# Fitting a minibinder to a cupin domain, swap by swap

A protein surface made of both strands and loops poses a mixed chemical problem. Greasy side chains sit beside histidines, charged groups and exposed backbone, and a binder has to match their shape while compensating any polar group it takes away from water. The target here, a cupin domain protein from Rhodobacterales, presented such a site.

Target sequence: MPYPDFITAFPSIDVPFPDDVVQTAVVKSEHGLVAFFTFPKDMELPTHAHGAQWGTVVEGEIELTIGGETKIYKAGDSYSIPAGVEHGALIKAGTRVIDAFEEADRYALKG

Starting minibinder, 65 residues: NRPSVPEAELERYGRLFDRKMAEGRKANAIYYQIVDEIVRKHPEIEEEDIEEAVLKEFKKRFGNG

This is the structural model for those sequences.
């Protein structure tokens, strides 16, 4: 179930690889950034850390490791990652998530 | 034996990517520029293998820094 057209019309992230690896739509404010992600294929996100993040699985499945603890999150589940806490993910093909980041400049946008 | 891009070379291109980002270049454009350069340097390596190797190295930059 894809996001509706008015969401996919938001600006996208300037990703460092081909556009079909992840589909992105972003809303920014001075207080943070909300991103709508679609992962068409299986995806591994290496362990990293940044400012605080909250997210929810809209559809599909993520195996998320937060501070060394691994859990599986499915549609309707949410996760809260405090600032500075290392995390990484294994994302199943077809997964859609909504992530909110306290850092408004978390991602560079396409022009 | 299927030739592949050396790991040390991929790491050097990752550092080059970071320098070009600091110069204000677009991330997507840097990806394609680097793939093109490796394709020209390594005619013995299949282009799709180069694309996949660079993608794998650059996922670190999307995963959040």
């Amino acid at each position: 179930m894809p996001y509706p057209d008015f969401i996919t019309a938001f600006p996208s992230i300037d990703v460092p690889f081909p556009d079909d690896v992840v589909q992105t739509a972003v809303v920014k404010s001075e207080h943070g950034l909300v991103a709508f992600f679609t992962f068409p294929k299986d995806m591994e996100l290496p362990t990293h850390a940044h400012g605080a993040q909250w997210g929810t699985v809209v559809e599909g499945e993520i195996e998320l490791t937060i501070g060394g603890e691994t859990k599986i999150y499915k549609a309707g589940d949410s996760y809260s990652i405090p600032a500075g806490v290392e995390h990484g993910a294994l994302i199943k093909a077809g997964t859609r998530v909504i992530d909110a980041f306290e850092e408004a400049d978390r991602y560079a946008l396409k022009g | 034996n299927r030739p592949s891009v050396p790991e040390a070379e991929l790491e050097r291109y990752g550092r080059l990517f970071d320098r070009k980002m600091a110069e204000g270049r677009k991330a997507n454009a840097i990806y394609y520029q680097i793939v093109d350069e490796i394709v020209r340097k390594h005619p013995e390596i299949e282009e799709e293998d180069i694309e996949e190797a660079v993608l794998k190295e650059f996922k670190k930059r999307f995963g959040n820094g």

All structures and binding changes below were predicted by computation, not observed in experiments. In this ranked series, each candidate was compared with the parent sequence, meaning the best design up to that point. Swaps always refer to binder residues.

## 1. A27G + G63D

Modelled with the target, A27G + G63D appeared to be a weaker binder than the starting sequence. The swaps removed a methyl group in helix 2 and added a charge to the C-terminal loop. Neither design could be placed reliably on the target, so contacts offered no explanation, and neither swap could be blamed alone.

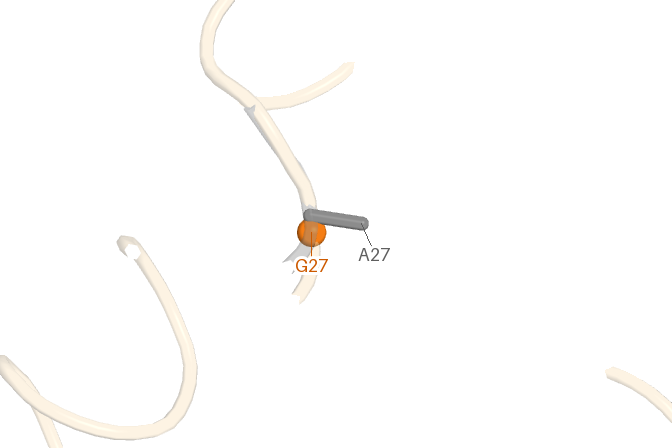
The A27G site, with no target residue near enough to draw; close-ups show the old side chain in gray, the new one in orange and target residues in blue. Here and below, any dashes link polar atoms that lie close in one sampled model; some don't hold up in repeat predictions, and the text doesn't count them.

## 2. Y31F

When Y31F went into the binder, predicted affinity fell. This helix 2 swap kept the aromatic ring and removed its hydroxyl. The hydroxyl may have been useful, but without a dependable complex, no partner for it could be identified.

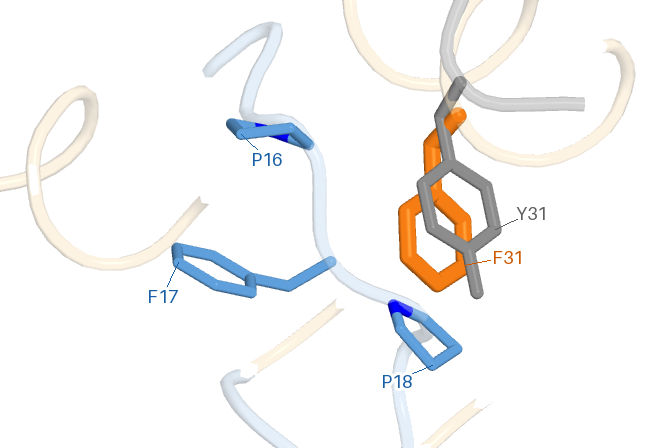
Y31F beside target P16, F17 and P18.

## 3. F62W

The affinity of F62W was estimated to be lower than that of the parent sequence. Tryptophan put a larger ring system into the C-terminal loop. The binding geometry stayed uncertain, leaving the cause open.

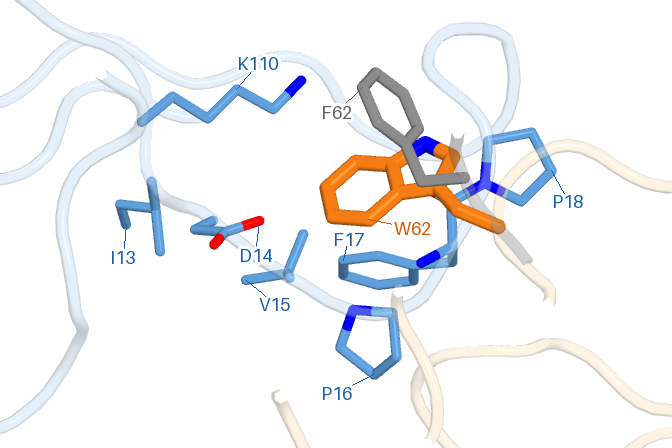
F62W with target I13 through P18 and K110, the old binder overlaid on the new pose.

## 4. A27P

A27P also looked like a weaker binder in the model. Proline restricts the backbone and lacks an amide hydrogen to donate. Either property might have mattered in helix 2, though there was no settled pose to check against.

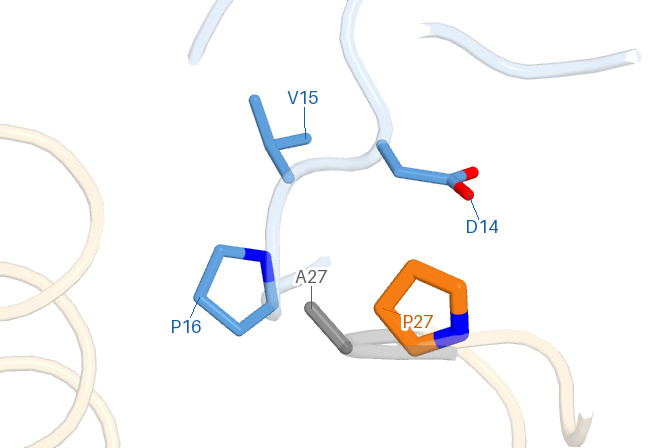
A27P next to target D14, V15 and P16.

## 5. Y32W

With Y32W in helix 2, computed affinity dropped. A bigger aromatic side chain offers more surface to bury, but this candidate still had no well-defined place on the target.

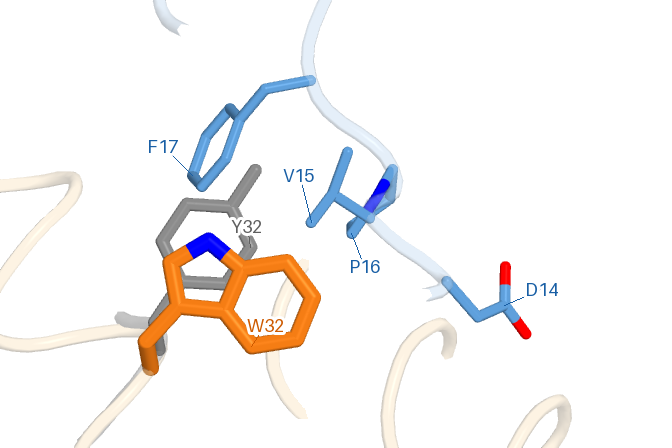
Y32W with target D14 through F17, the old binder overlaid on the new pose.

## 6. N64Y

Estimated affinity for N64Y came in below that of the parent sequence. A small polar amide near the binder's C-terminus became a large, rigid ring. The complex remained too uncertain to interpret.

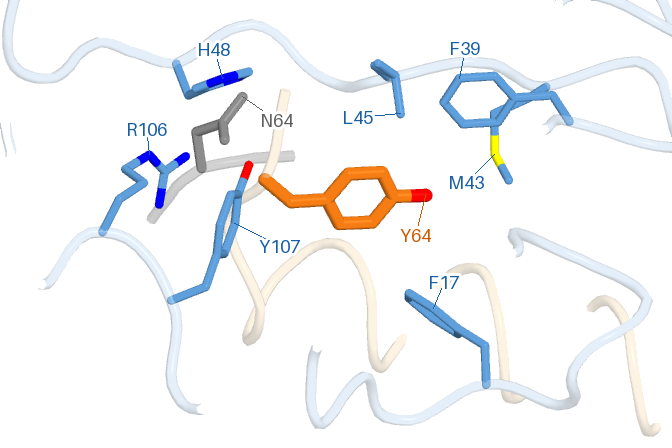
N64Y among target F17, F39, L45, H48 and Y107.

## 7. Y31E

The modelled Y31E variant seemed to bind more weakly. There were again no trustworthy contacts, but both an acid and a plain phenyl ring had now ranked below tyrosine at this helix 2 position.

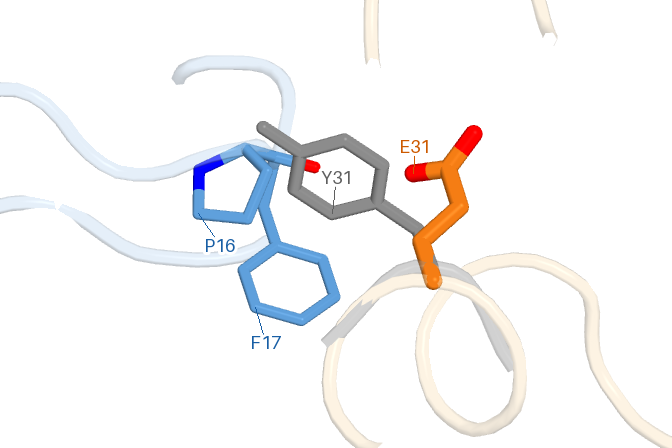
Y31E with target P16 and F17, the old binder overlaid on the new pose.

## 8. K60D

Introducing K60D lowered predicted affinity. It reversed a charge in helix 3 and installed a residue that generally suits helices poorly. With no reliable pose, either explanation was speculative. The starting design remained the parent sequence.

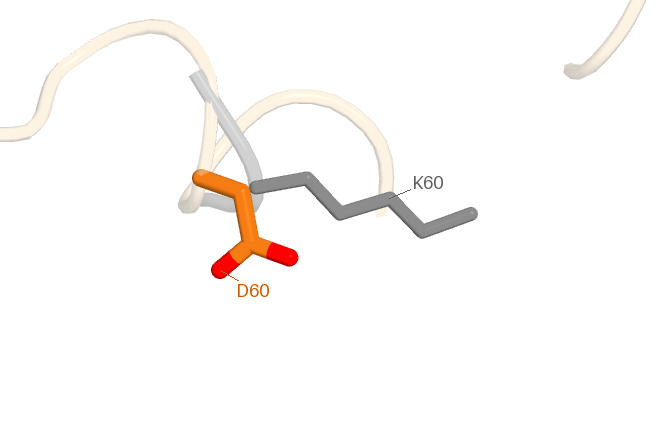
K60D, with the old binder overlaid on the new pose and no target residue near enough to draw.

## 9. N64L

The affinity of N64L was estimated to be far higher than that of the parent sequence. The binder now took up a well-defined pose, with L64 in its C-terminal loop nestled against target V22, F37, L45 and Y107.

These residues form a largely nonpolar patch. Leucine probably suited it because its branched hydrocarbon could be buried without stranding a polar group, unlike asparagine's amide. The tyrosine tried earlier may have been too large or differently shaped. N64L was carried forward.

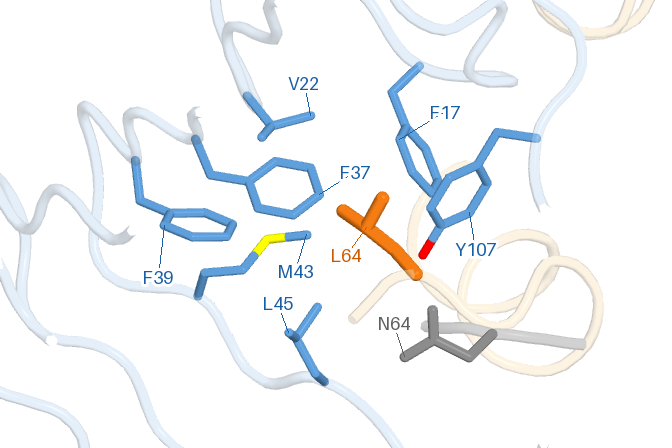
N64L among target residues including V22, F37, L45 and Y107.

## 10. L64E

In the model, L64E was a far weaker binder. Leucine's packing against target V22, F37, L45 and Y107 gave way to an unresolved complex. Burying a carboxylate among such side chains is costly, which supported the idea that this position needed a hydrocarbon.

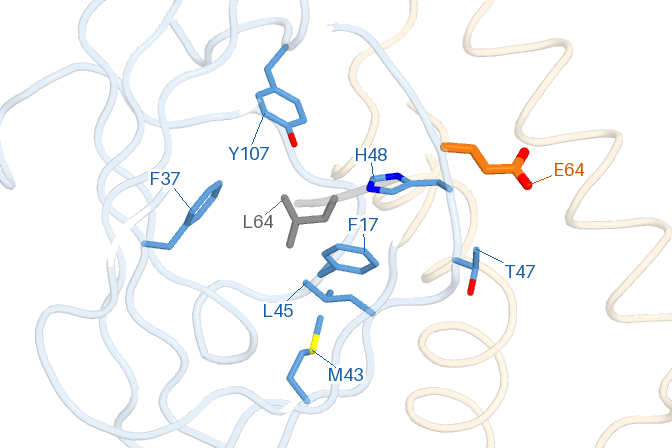
L64E overlaid on the earlier pose, near target F17, F37, L45 and Y107.

## 11. F62W

When F62W was put into the parent sequence carrying L64, predicted affinity fell sharply. Binder F62 had rested against target I13, V15, P16 and Y107, whereas the variant could not be placed with confidence. Tryptophan had now lost on two backgrounds, suggesting that the space suited the smaller ring.

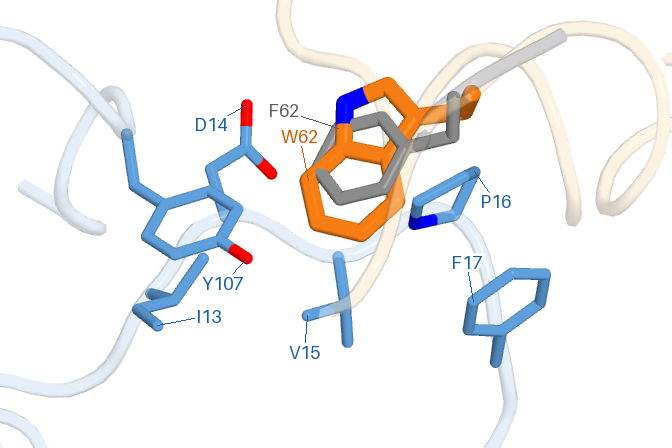
F62W beside target I13 through F17 and Y107.

## 12. K26Y

Estimated affinity for K26Y was far below that of the parent sequence. K26, in a binder loop, had only grazed target D14 and L109, yet the tyrosine variant had no dependable pose. Such light contacts did not explain so large a loss.

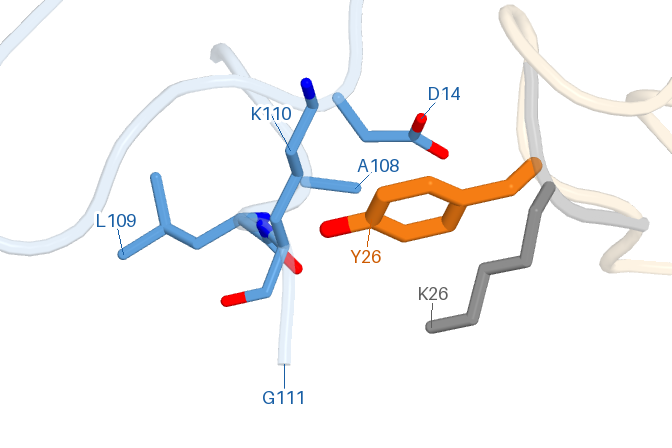
K26Y overlaid on the earlier pose, with target D14 and A108 through G111.

## 13. L55V

Modelled in the complex, L55V appeared to be a stronger binder. In helix 3, valine lay against target F17 and V21 just as leucine had, while binder L64 lost its contact with target Y107. The shorter side chain may have let the helix sit more comfortably, although the contacts alone did not account for the gain. L55V joined N64L in the parent sequence.

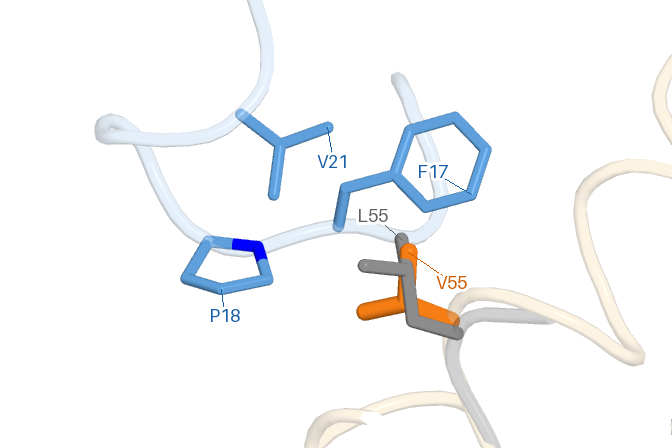
L55V facing target F17, P18 and V21.

## 14. V55G

With V55G in the binder, computed affinity plunged. Glycine removed the side chain that had met target F17 and V21, and the pose became uncertain. Trimming leucine to valine had preserved a nonpolar contact; going to glycine probably sacrificed it and may also have loosened helix 3.

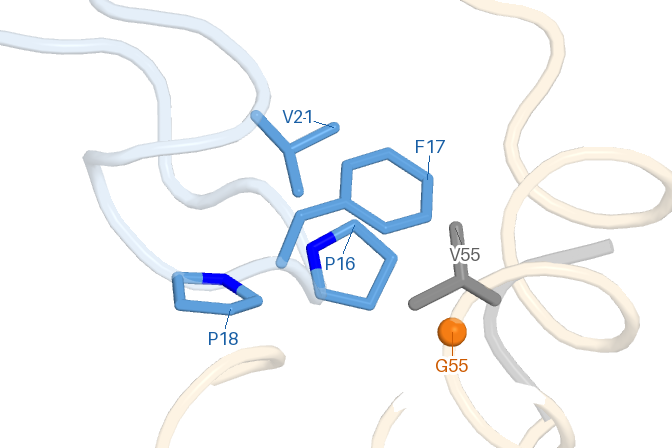
V55G with target P16, F17, P18 and V21.

## 15. Y31S + F58Y

The affinity of Y31S + F58Y was estimated to be much lower than that of the parent sequence. Binder Y31 had covered target P16, F17 and P18, while F58 in helix 3 leaned on target P16. The variant had no reliable placement.

Aromatic rings often pack well against proline, so losing one at position 31 was a plausible cause. So was adding a hydroxyl to the nonpolar contact at 58, and this pair could not separate the two.

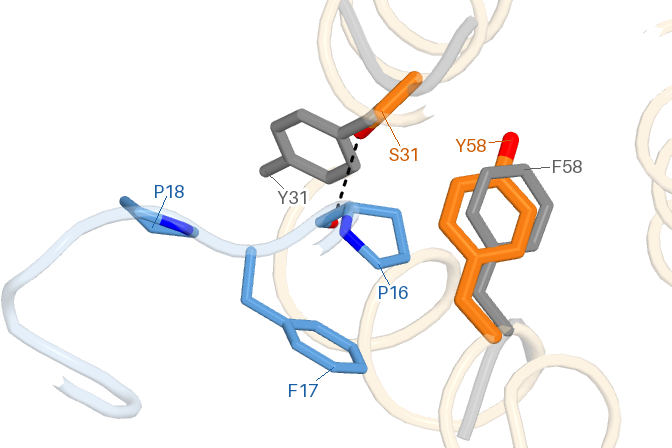
Y31S + F58Y around target P16, F17 and P18.

## 16. L64M + G65S

L64M + G65S came out of the model as a far weaker binder, though it kept a defined pose. Methionine retained leucine's contacts with target F37 and L45 and traded V22 for V15. Elsewhere, binder N28 gained packing against target K110.

The backbone of binder G65 had hydrogen-bonded to target H48, H50, H87 and Y107. Serine kept the bonds to H48 and H87 and added one to target D99, but lost the others. A disturbed terminal network or a poorer fit of methionine could each have been responsible.

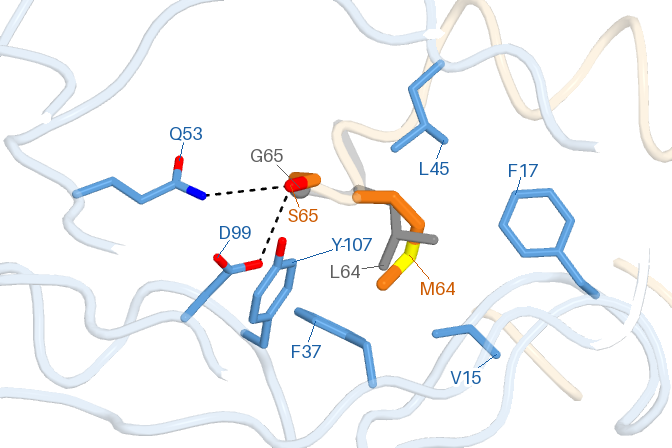
L64M + G65S among target V15, F37, L45, D99 and Y107.

## 17. Y32L

When Y32L went in, predicted affinity held about level. Tyrosine had only brushed target P18, and leucine made no persistent target contact, while binder V55 picked up packing against that proline. Position 32 seemed peripheral, although tryptophan's loss on the starting background cautioned against treating it as unconstrained. The swap was not kept.

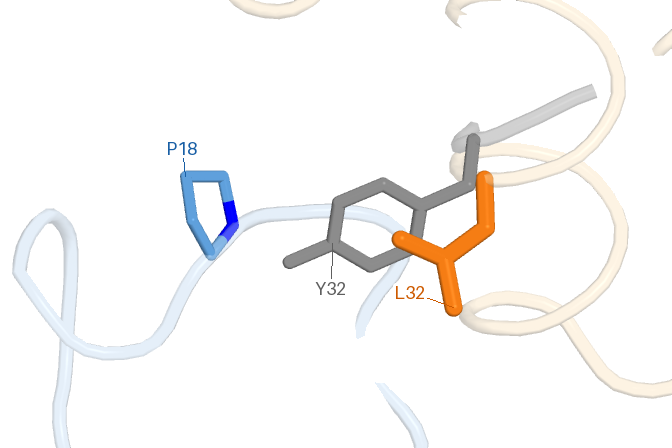
Y32L near target P18.

## 18. K59A + L64I

Estimated affinity for K59A + L64I was higher than that of the parent sequence. In helix 3, K59 had lain against target F17, M43 and P46 and hydrogen-bonded to the backbone of target E44. Alanine kept only the F17 and P46 contacts. Isoleucine at 64 retained target F37 and L45, gave up V22, and reached F17 and F39. Binder N28 also gained packing against target K110.

Isoleucine's branching may have matched the aromatic patch better, or alanine may have steadied the helix. Neither swap was tested alone, and both were kept.

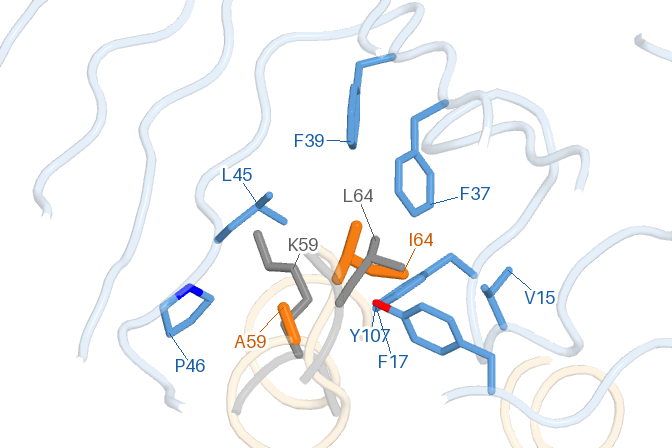
K59A + L64I with target F17, F37, F39, L45 and P46.

## What this target wants from a binder

The best design overall carried L55V + K59A + N64I relative to the start and was predicted to bind far better, with a confidently modelled interface.

Final sequence: NRPSVPEAELERYGRLFDRKMAEGRKANAIYYQIVDEIVRKHPEIEEEDIEEAVVKEFAKRFGIG

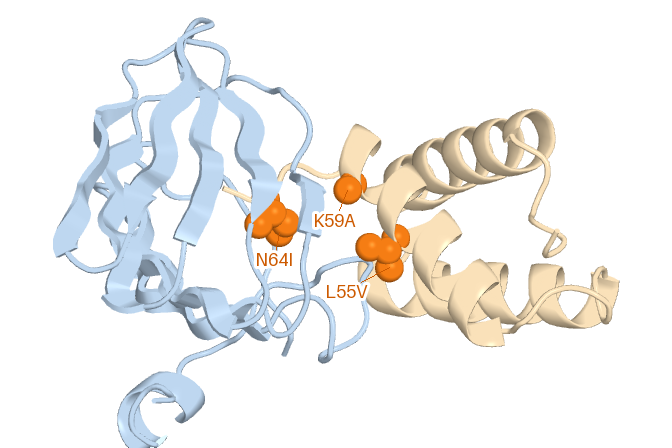
The whole final complex, with the target in pale blue, the binder in pale orange and side chains that differ from the start as orange spheres.

The predictions favored, above all, a branched hydrocarbon at binder position 64, against the patch around target F37 and L45. Leucine served well, as did isoleucine alongside K59A. Asparagine, tyrosine and glutamate fared poorly. Glycines flanked this anchor and supplied backbone hydrogen bonds, G63 to target R106 and Y107, and G65 to target H48, H50, H87 and Y107. Both looked worth keeping, though each was replaced only as part of a pair.

The other main surface was the target loop from D14 to V21. Binder F17, Y31, F58 and F62 gathered their rings around target P16. Binder A27 and N28 hydrogen-bonded through their backbones to target D14, and N28 also bonded to the backbone of target V15 and F17. In helix 3, the preferred design set compact nonpolar side chains, V55 and A59, against target F17.

The predictions argued against an acid at 64, tryptophan at 62, glycine at 55, proline at 27 and tyrosine at 26, and no candidate that replaced Y31 came out ahead. Overall, they favored closely sized nonpolar side chains, aromatic cover for the target's proline-bearing loop, and a binder tail whose backbone could reach the target's histidines.